# Shaping a nanobody against glycine cleavage protein H

A glutamine projects from a strand of the target, Niastella glycine cleavage system protein H, with a glycine next to it and a tyrosine nearby. The binder is a nanobody whose three variable loops, CDR1 to CDR3, surround this patch. Nothing here has been tested at the bench: structures and binding effects alike are predictions.

Target sequence: MSKSKFVKRDLYYTNDHEWIDYQGSVAYVGICEFKLKGIKQVHQMLFPEMLGVMKKGEVIATIHYEDYKISIHMPVDGKIVSINEALLPEGNNLLLTQPENNGWVALIVPSQPYERKGLLQPEQYRIFTKRKF

Starting nanobody: QVQLQESGGGLVQPGGSLRLSCAASGDISSIRRMGWYRQSPGKQRELVATINSNGNTAHVYSVKGRFTISRENAKNAWYLQMNSLKPEDTGVYYCHAFDSSRRESWGQGTQVTVSS

A model of the two together, with the target as the first chain:
Amino acid sequence: MSKSKFVKRDLYYTNDHEWIDYQGSVAYVGICEFKLKGIKQVHQMLFPEMLGVMKKGEVIATIHYEDYKISIHMPVDGKIVSINEALLPEGNNLLLTQPENNGWVALIVPSQPYERKGLLQPEQYRIFTKRKF
Amino acid sequence: QVQLQESGGGLVQPGGSLRLSCAASGDISSIRRMGWYRQSPGKQRELVATINSNGNTAHVYSVKGRFTISRENAKNAWYLQMNSLKPEDTGVYYCHAFDSSRRESWGQGTQVTVSS
């Protein structure tokens, strides 16, 4: 009976493989599967002690795996109003299994509504990820 | 269109509890995210909590551990359980829905007053 319509997400991407999904006056932020490639287990997600008003490019979380870490950055200027606490328990794999939906990292209020300057659209990001470095 | 109706507001002492309810009608199958916002006198409307269609919740830091958003799919309703209320929680609480066409729907609001 309940037939889910395919809902078009309002997604944009950074060059550091963050995604932002605009949902009115707020947006979800996470990390793309591409950045997590090769990671078998996340040992810990760490968030800065003071999350609130952040500028584009500031670190909002770090992923710790083995002896390495990778950073997740704020995709636009804004305020972090919540984090995904389902990512906090050690040993959970939600980030690795669903990084681009239920494994979202932060809920934000952009400083300018629907700010998109400097972000990649889905097709642009797809092309970007095919580039050789 | 989705129509939203809040209930459950009132006057309560600091440390008390209230449960807000939101009933949705109309095109409810299109709702992607449901939530509660509040507006204190002289301030802008601010997010309090959200729950998406998958059941994932988020609460703003100022209410974390005290407020809990939940939903009851059979009744097309969602709730805000408000515990350990403080005077700064005083305001008008609005039920909110965001749909698949990026439209927002709001209730008319219910007053919550926390006062000794």

Numbering runs sequentially along each chain, without an antibody scheme. At the start, the binder's Arg33 and Phe98 meet that glutamine, the target's Gln23. The binder's Arg102 and Lys64 form salt bridges with the target's Asp10 and Glu85. Each design modifies the current lead and is compared with it.

## Design 1

With p.Ser29Asp + p.Arg32Gln + p.Ser53Trp + p.Phe98Tyr, predicted affinity increases. In CDR1, Arg32 forms a salt bridge with the target's Asp21 but sits near the like charge of its Arg9. Neutral Gln32 gives up both, packing against the target's Val7 and Lys8 and hydrogen-bonding to Gln23 and the Lys8 backbone.

Neither serine has a steady contact, whereas the binder's Asp29 makes a backbone hydrogen bond to the target's Lys5, and Trp53 in CDR2 covers Lys5 and Val7. Tyr98 in CDR3 keeps the phenylalanine's packing on the target's Gln23 and Gly24. No single change can take the credit, and all four enter the current lead.

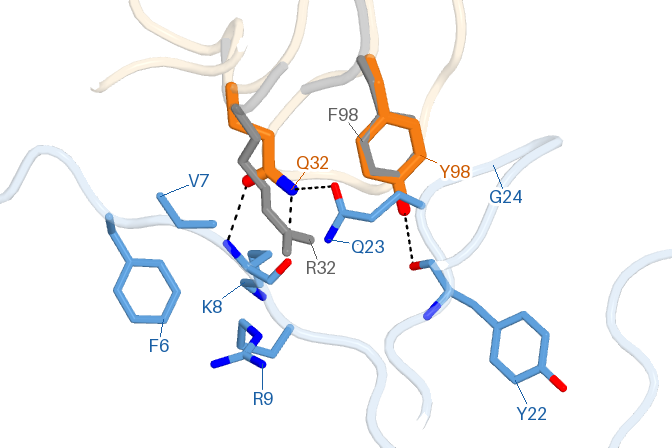
The p.Arg32Gln and p.Phe98Tyr changes near the target's Val7, Lys8, Gln23 and Gly24, with old side chains gray, new ones orange and target residues blue. Only one of the repeated predictions is pictured each time, with dashes for its possible hydrogen bonds; the text goes by what most predictions agree on, which may be fewer bonds.

## Design 2

The pair p.Trp53Gln + p.Glu104Ser is predicted to weaken binding sharply. The binder's Trp53 lies against the target's Lys5 and Val7, and its Glu104 in CDR3 against Gly24. The variant has no reliable placement, so its contacts are unknown. Smaller side chains may leave both patches uncovered.

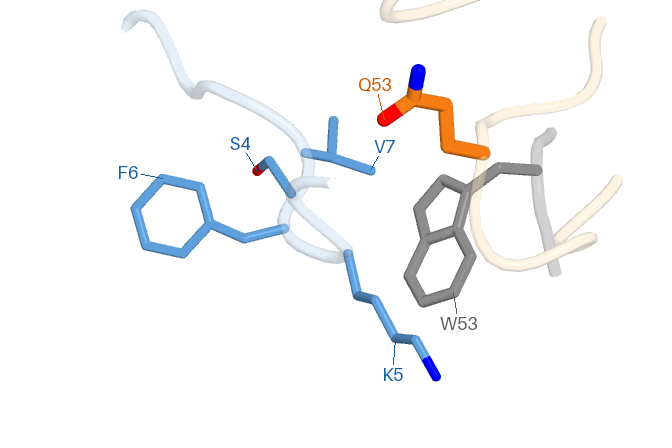
The p.Trp53Gln change beside the target's Lys5 and Val7.

## Design 3

After p.Asn54Thr + p.Tyr98Asn, the modelled interface deteriorates badly, and the binding arrangement becomes uncertain. In the current lead, CDR2's Asn54 hydrogen-bonds to the target's Asn102, while Tyr98 rests on its Gln23 and Gly24. Glycine leaves the backbone exposed for a flat ring to lie on, a role asparagine probably fills poorly, though the threonine may also contribute.

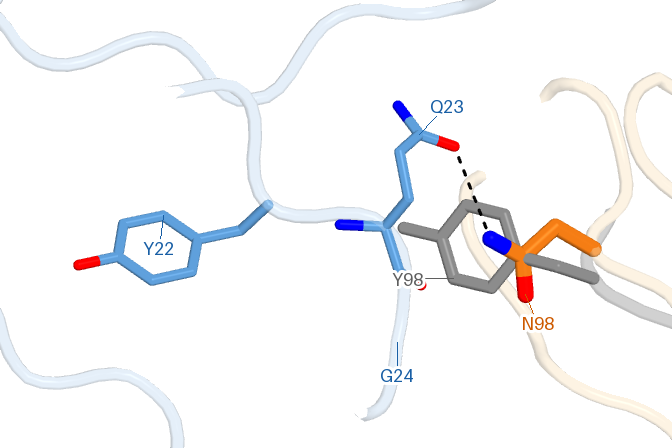
The p.Tyr98Asn change by the target's Tyr22, Gln23 and Gly24.

## Design 4

Combining p.Ile31Tyr + p.Tyr98Ile greatly lowers predicted affinity and leaves no dependable model of the complex. The binder's Ile31 bonds through its backbone to the target's Lys5, and a bulkier residue might displace that stretch of CDR1. Isoleucine at 98 is hydrophobic but lacks a flat face for the target's Gly24. Either could be responsible.

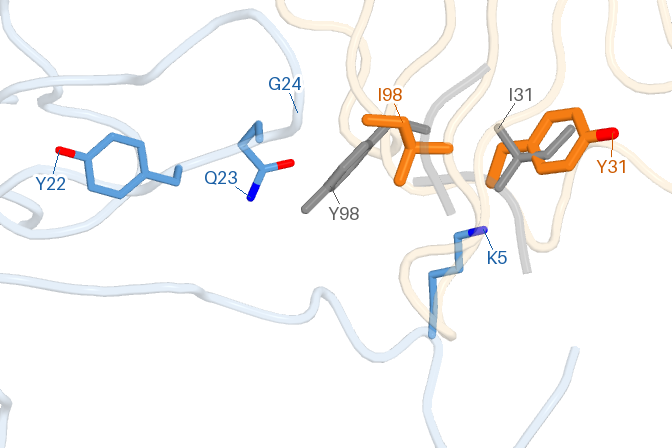
The p.Tyr98Ile and p.Ile31Tyr changes laid onto the earlier design's pose, near the target's Lys5, Gln23 and Gly24.

## Design 5

The changes p.Gln32Trp + p.Arg33Leu are predicted to improve binding. The binder's Trp32 retains contact with the target's Val7 and a hydrogen bond to Gln23, and now packs on Gln23, but loses Lys8. Leu33 gives up the arginine's bond to the target's Gln23 backbone while staying against Tyr28, an aromatic partner suited to a nonpolar side chain.

Elsewhere, the binder's Asn54 gains a hydrogen bond to the target's Asn101, and its Glu104 gains one to Ser25, while CDR1's backbone bonds to Lys5 disappear. Both changes join the current lead, their separate effects unresolved.

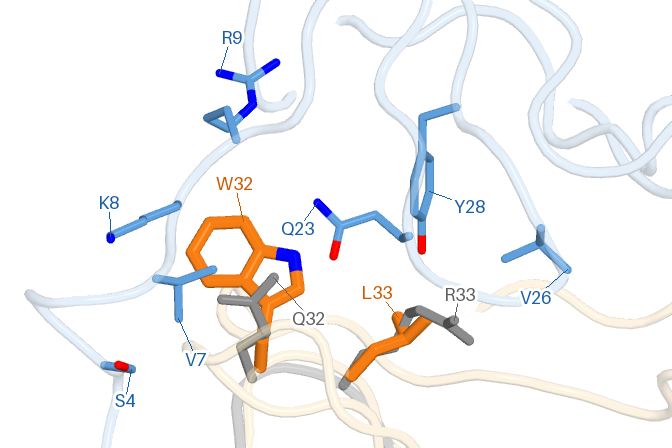
The p.Gln32Trp and p.Arg33Leu changes among the target's Val7, Lys8, Gln23 and Tyr28.

## Design 6

Under p.Tyr98Val + p.Ser100Gln, the modelled interaction gets much weaker, with no convincing docked position. The binder's Tyr98 by now also hydrogen-bonds to the target's Gly24 backbone, and valine offers neither ring nor hydroxyl. Ser100 in CDR3 only grazes the target's Lys8, so the tyrosine is the likelier loss, although glutamine could crowd the loop.

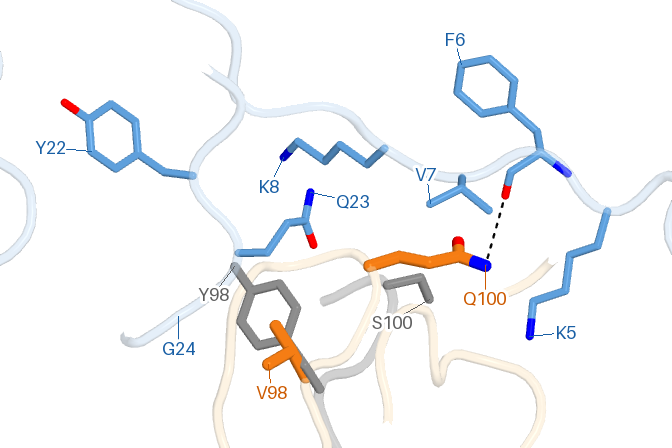
The p.Tyr98Val and p.Ser100Gln changes near the target's Lys8, Gln23 and Gly24.

## Design 7

Reverting one residue, p.Leu33Arg, is predicted to impair binding severely. Arginine hydrogen-bonds to the side chain and backbone of the target's Gln23, but the leucine's packing on Tyr28 goes. The binder's Asn54 also loses its bond to the target's Asn101, and its Glu104 the bond to Ser25. New hydrogen bonds elsewhere do not compensate, suggesting that a compact, uncharged residue seats the loops better.

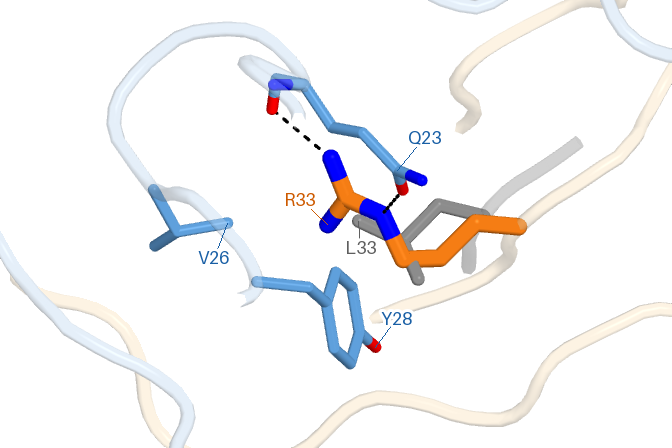
The p.Leu33Arg change beside the target's Gln23, Val26 and Tyr28.

## Design 8

Predicted affinity decreases steeply with p.Asn56His. The binder's Asn56, in CDR2, hydrogen-bonds to the target's Trp104, whereas histidine merely brushes Asn102. Neighbouring Asn54 also loses its bond to the target's Asn101 and its packing on Asn102. The larger ring seems to disturb a closely fitted polar patch.

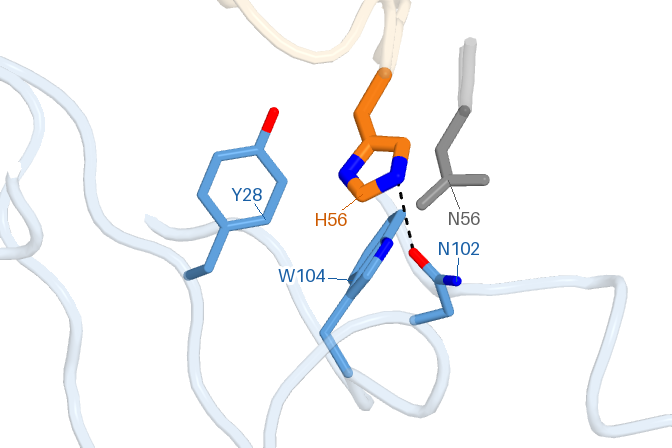
The p.Asn56His change near the target's Tyr28, Asn102 and Trp104.

## Design 9

Introducing p.Tyr98His + p.Arg102Glu makes the modelled interface far worse, and the nanobody cannot be placed with confidence. In CDR3, Arg102 forms a salt bridge with the target's Asp10 and bonds to the Arg9 backbone; glutamate would bring like charges together. Histidine keeps a ring at 98 but may cover the target's Gln23 and Gly24 less well. The effects cannot be separated.

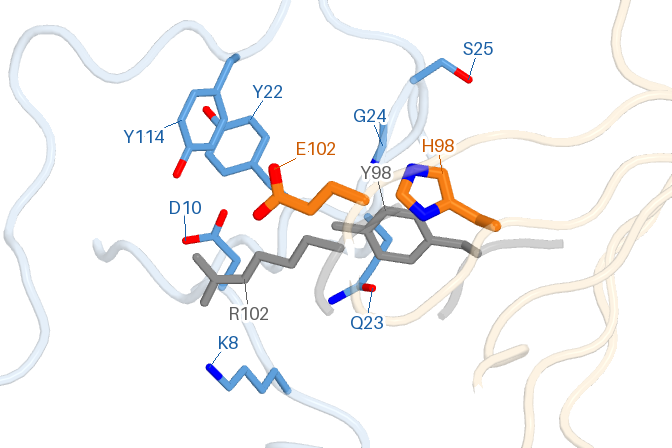
The p.Tyr98His and p.Arg102Glu changes near the target's Asp10, Gln23 and Gly24.

## Design 10

For p.Trp32Asp + p.Tyr98Asp, the prediction is much weaker binding, without a trustworthy structure. Both of these binder rings pack on the target's Gln23, with Trp32 also reaching Val7. Short, charged aspartates would cover less surface and be costly to strip of water.

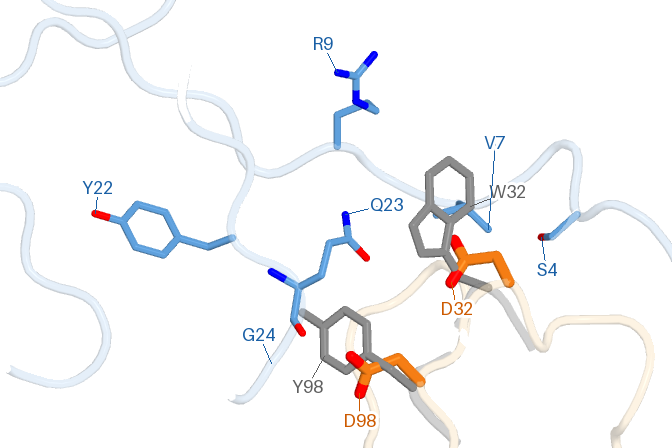
The p.Trp32Asp and p.Tyr98Asp changes laid onto the earlier design's pose, around the target's Val7, Gln23 and Gly24.

## Design 11

With p.Ile31Val + p.Asn54Ile, predicted affinity is essentially unchanged. The binder's Ile31 hardly meets the target's Ser4, while Val31 makes a backbone hydrogen bond to Lys8. Ile54 replaces the asparagine's hydrogen bonds to the target's Asn101 and Asn102 with packing on the same residues. Those bonds therefore appear replaceable, at least alongside Val31. Neither change is kept.

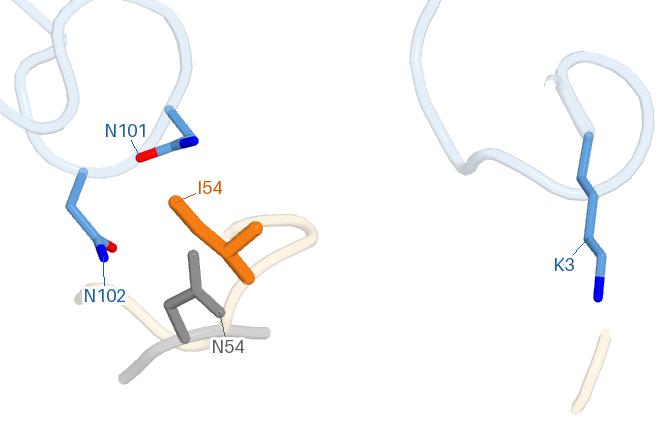
The p.Asn54Ile change beside the target's Asn101 and Asn102.

## Design 12

On its own, p.Ile31Leu is predicted to weaken binding drastically, leaving the complex poorly defined. Ile31's faint contact with the target's Ser4 does not explain this. Isoleucine and valine branch next to the backbone, unlike leucine or tyrosine, so that shape may help hold CDR1 in position.

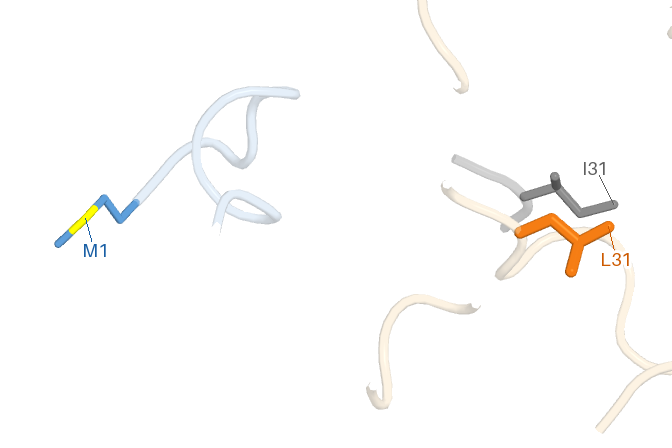
The p.Ile31Leu change with the target's Met1.

## Design 13

The modelled interaction gets far weaker with p.Leu33Tyr + p.Tyr98Asp, and no credible arrangement emerges. Tyrosine may be too large for the space the binder's Leu33 fills against the target's Tyr28. Aspartate again removes the ring from the target's Gln23 and Gly24, so neither change can be blamed alone.

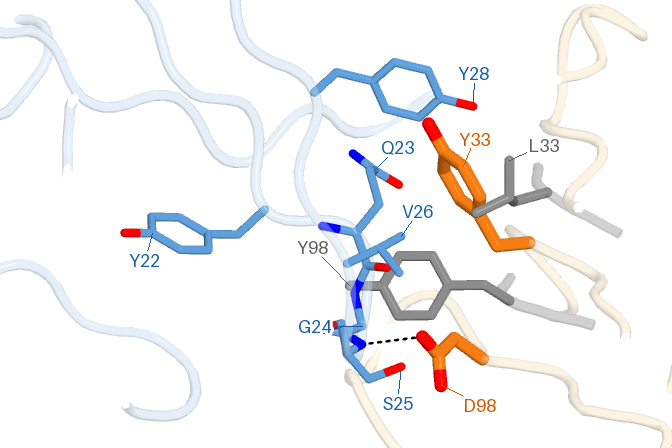
The p.Tyr98Asp and p.Leu33Tyr changes near the target's Gln23, Gly24 and Tyr28.

## Design 14

Together, p.Asn52Trp + p.Ser100Asp cause a large drop in predicted affinity, with the nanobody's position left in doubt. CDR2's Asn52 lightly touches the target's Tyr28 and Trp104, and Ser100 skims its Lys8. Light contact need not mean spare room: tryptophan may clash, or aspartate may unsettle CDR3 despite the nearby lysine.

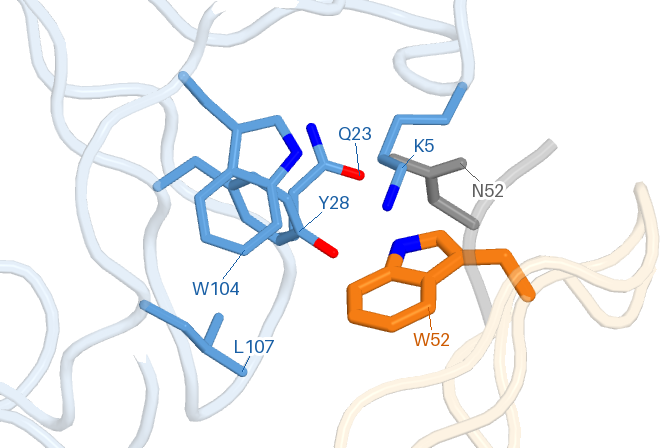
The p.Asn52Trp change near the target's Tyr28, Trp104 and Leu107.

## Design 15

The reversion p.Trp32Gln is predicted to strengthen binding greatly. Glutamine keeps the contact with the target's Val7 and the hydrogen bond to Gln23, and regains packing on Lys8 and the bond to its backbone. A slender amide apparently bridges these segments better than a bulky ring. In CDR2, Asn52 gains a hydrogen bond to the target's Tyr28, and Asn56 now packs on Trp104.

This becomes the current lead. It differs from design 1 only at position 33, suggesting that leucine drove design 5's gain despite the accompanying tryptophan.

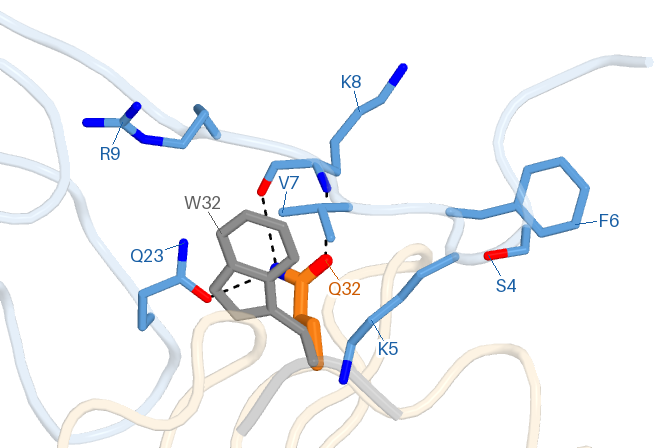
The p.Trp32Gln change among the target's Val7, Lys8, Arg9 and Gln23.

## The resulting nanobody

Design 15 is the best overall, with a confidently modelled interface and much higher predicted affinity than the start. It carries p.Ser29Asp + p.Arg32Gln + p.Arg33Leu + p.Ser53Trp + p.Phe98Tyr.

Final sequence: QVQLQESGGGLVQPGGSLRLSCAASGDIDSIQLMGWYRQSPGKQRELVATINWNGNTAHVYSVKGRFTISRENAKNAWYLQMNSLKPEDTGVYYCHAYDSSRRESWGQGTQVTVSS

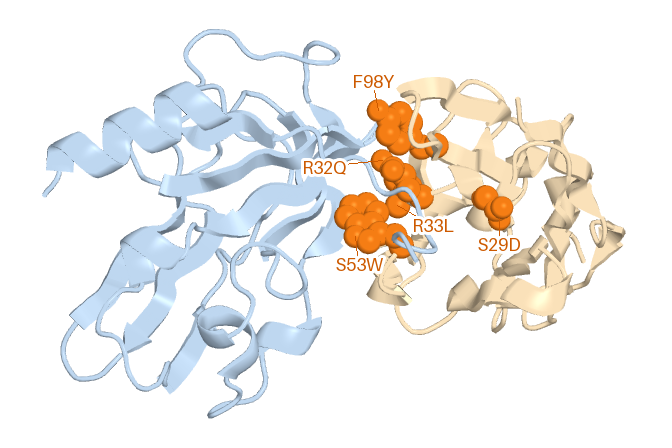
The final complex, with the target pale blue, the binder pale orange and side chains that differ from the start as orange spheres.

## What this target wants

The predictions most clearly favor glutamine at binder position 32, linking the target's Lys8 backbone to Gln23, and leucine at 33 against its Tyr28. They also support asparagine at 56 beside the target's Trp104, and isoleucine, or perhaps valine, at 31.

Evidence from combined changes points to tyrosine or phenylalanine at binder position 98 over the target's Gln23 and Gly24, tryptophan at 53 against its Val7, and a positive charge at 102 facing its Asp10. Binder position 54 appears to accept either hydrogen bonding or packing, and the untested Lys64 keeps its salt bridge to the target's Glu85.

In the binder, the predictions argue against leucine at 31, tryptophan at 32, arginine at 33 and histidine at 56. More tentatively, they discourage bulk at 52 and replacing the large aromatic ring at 98.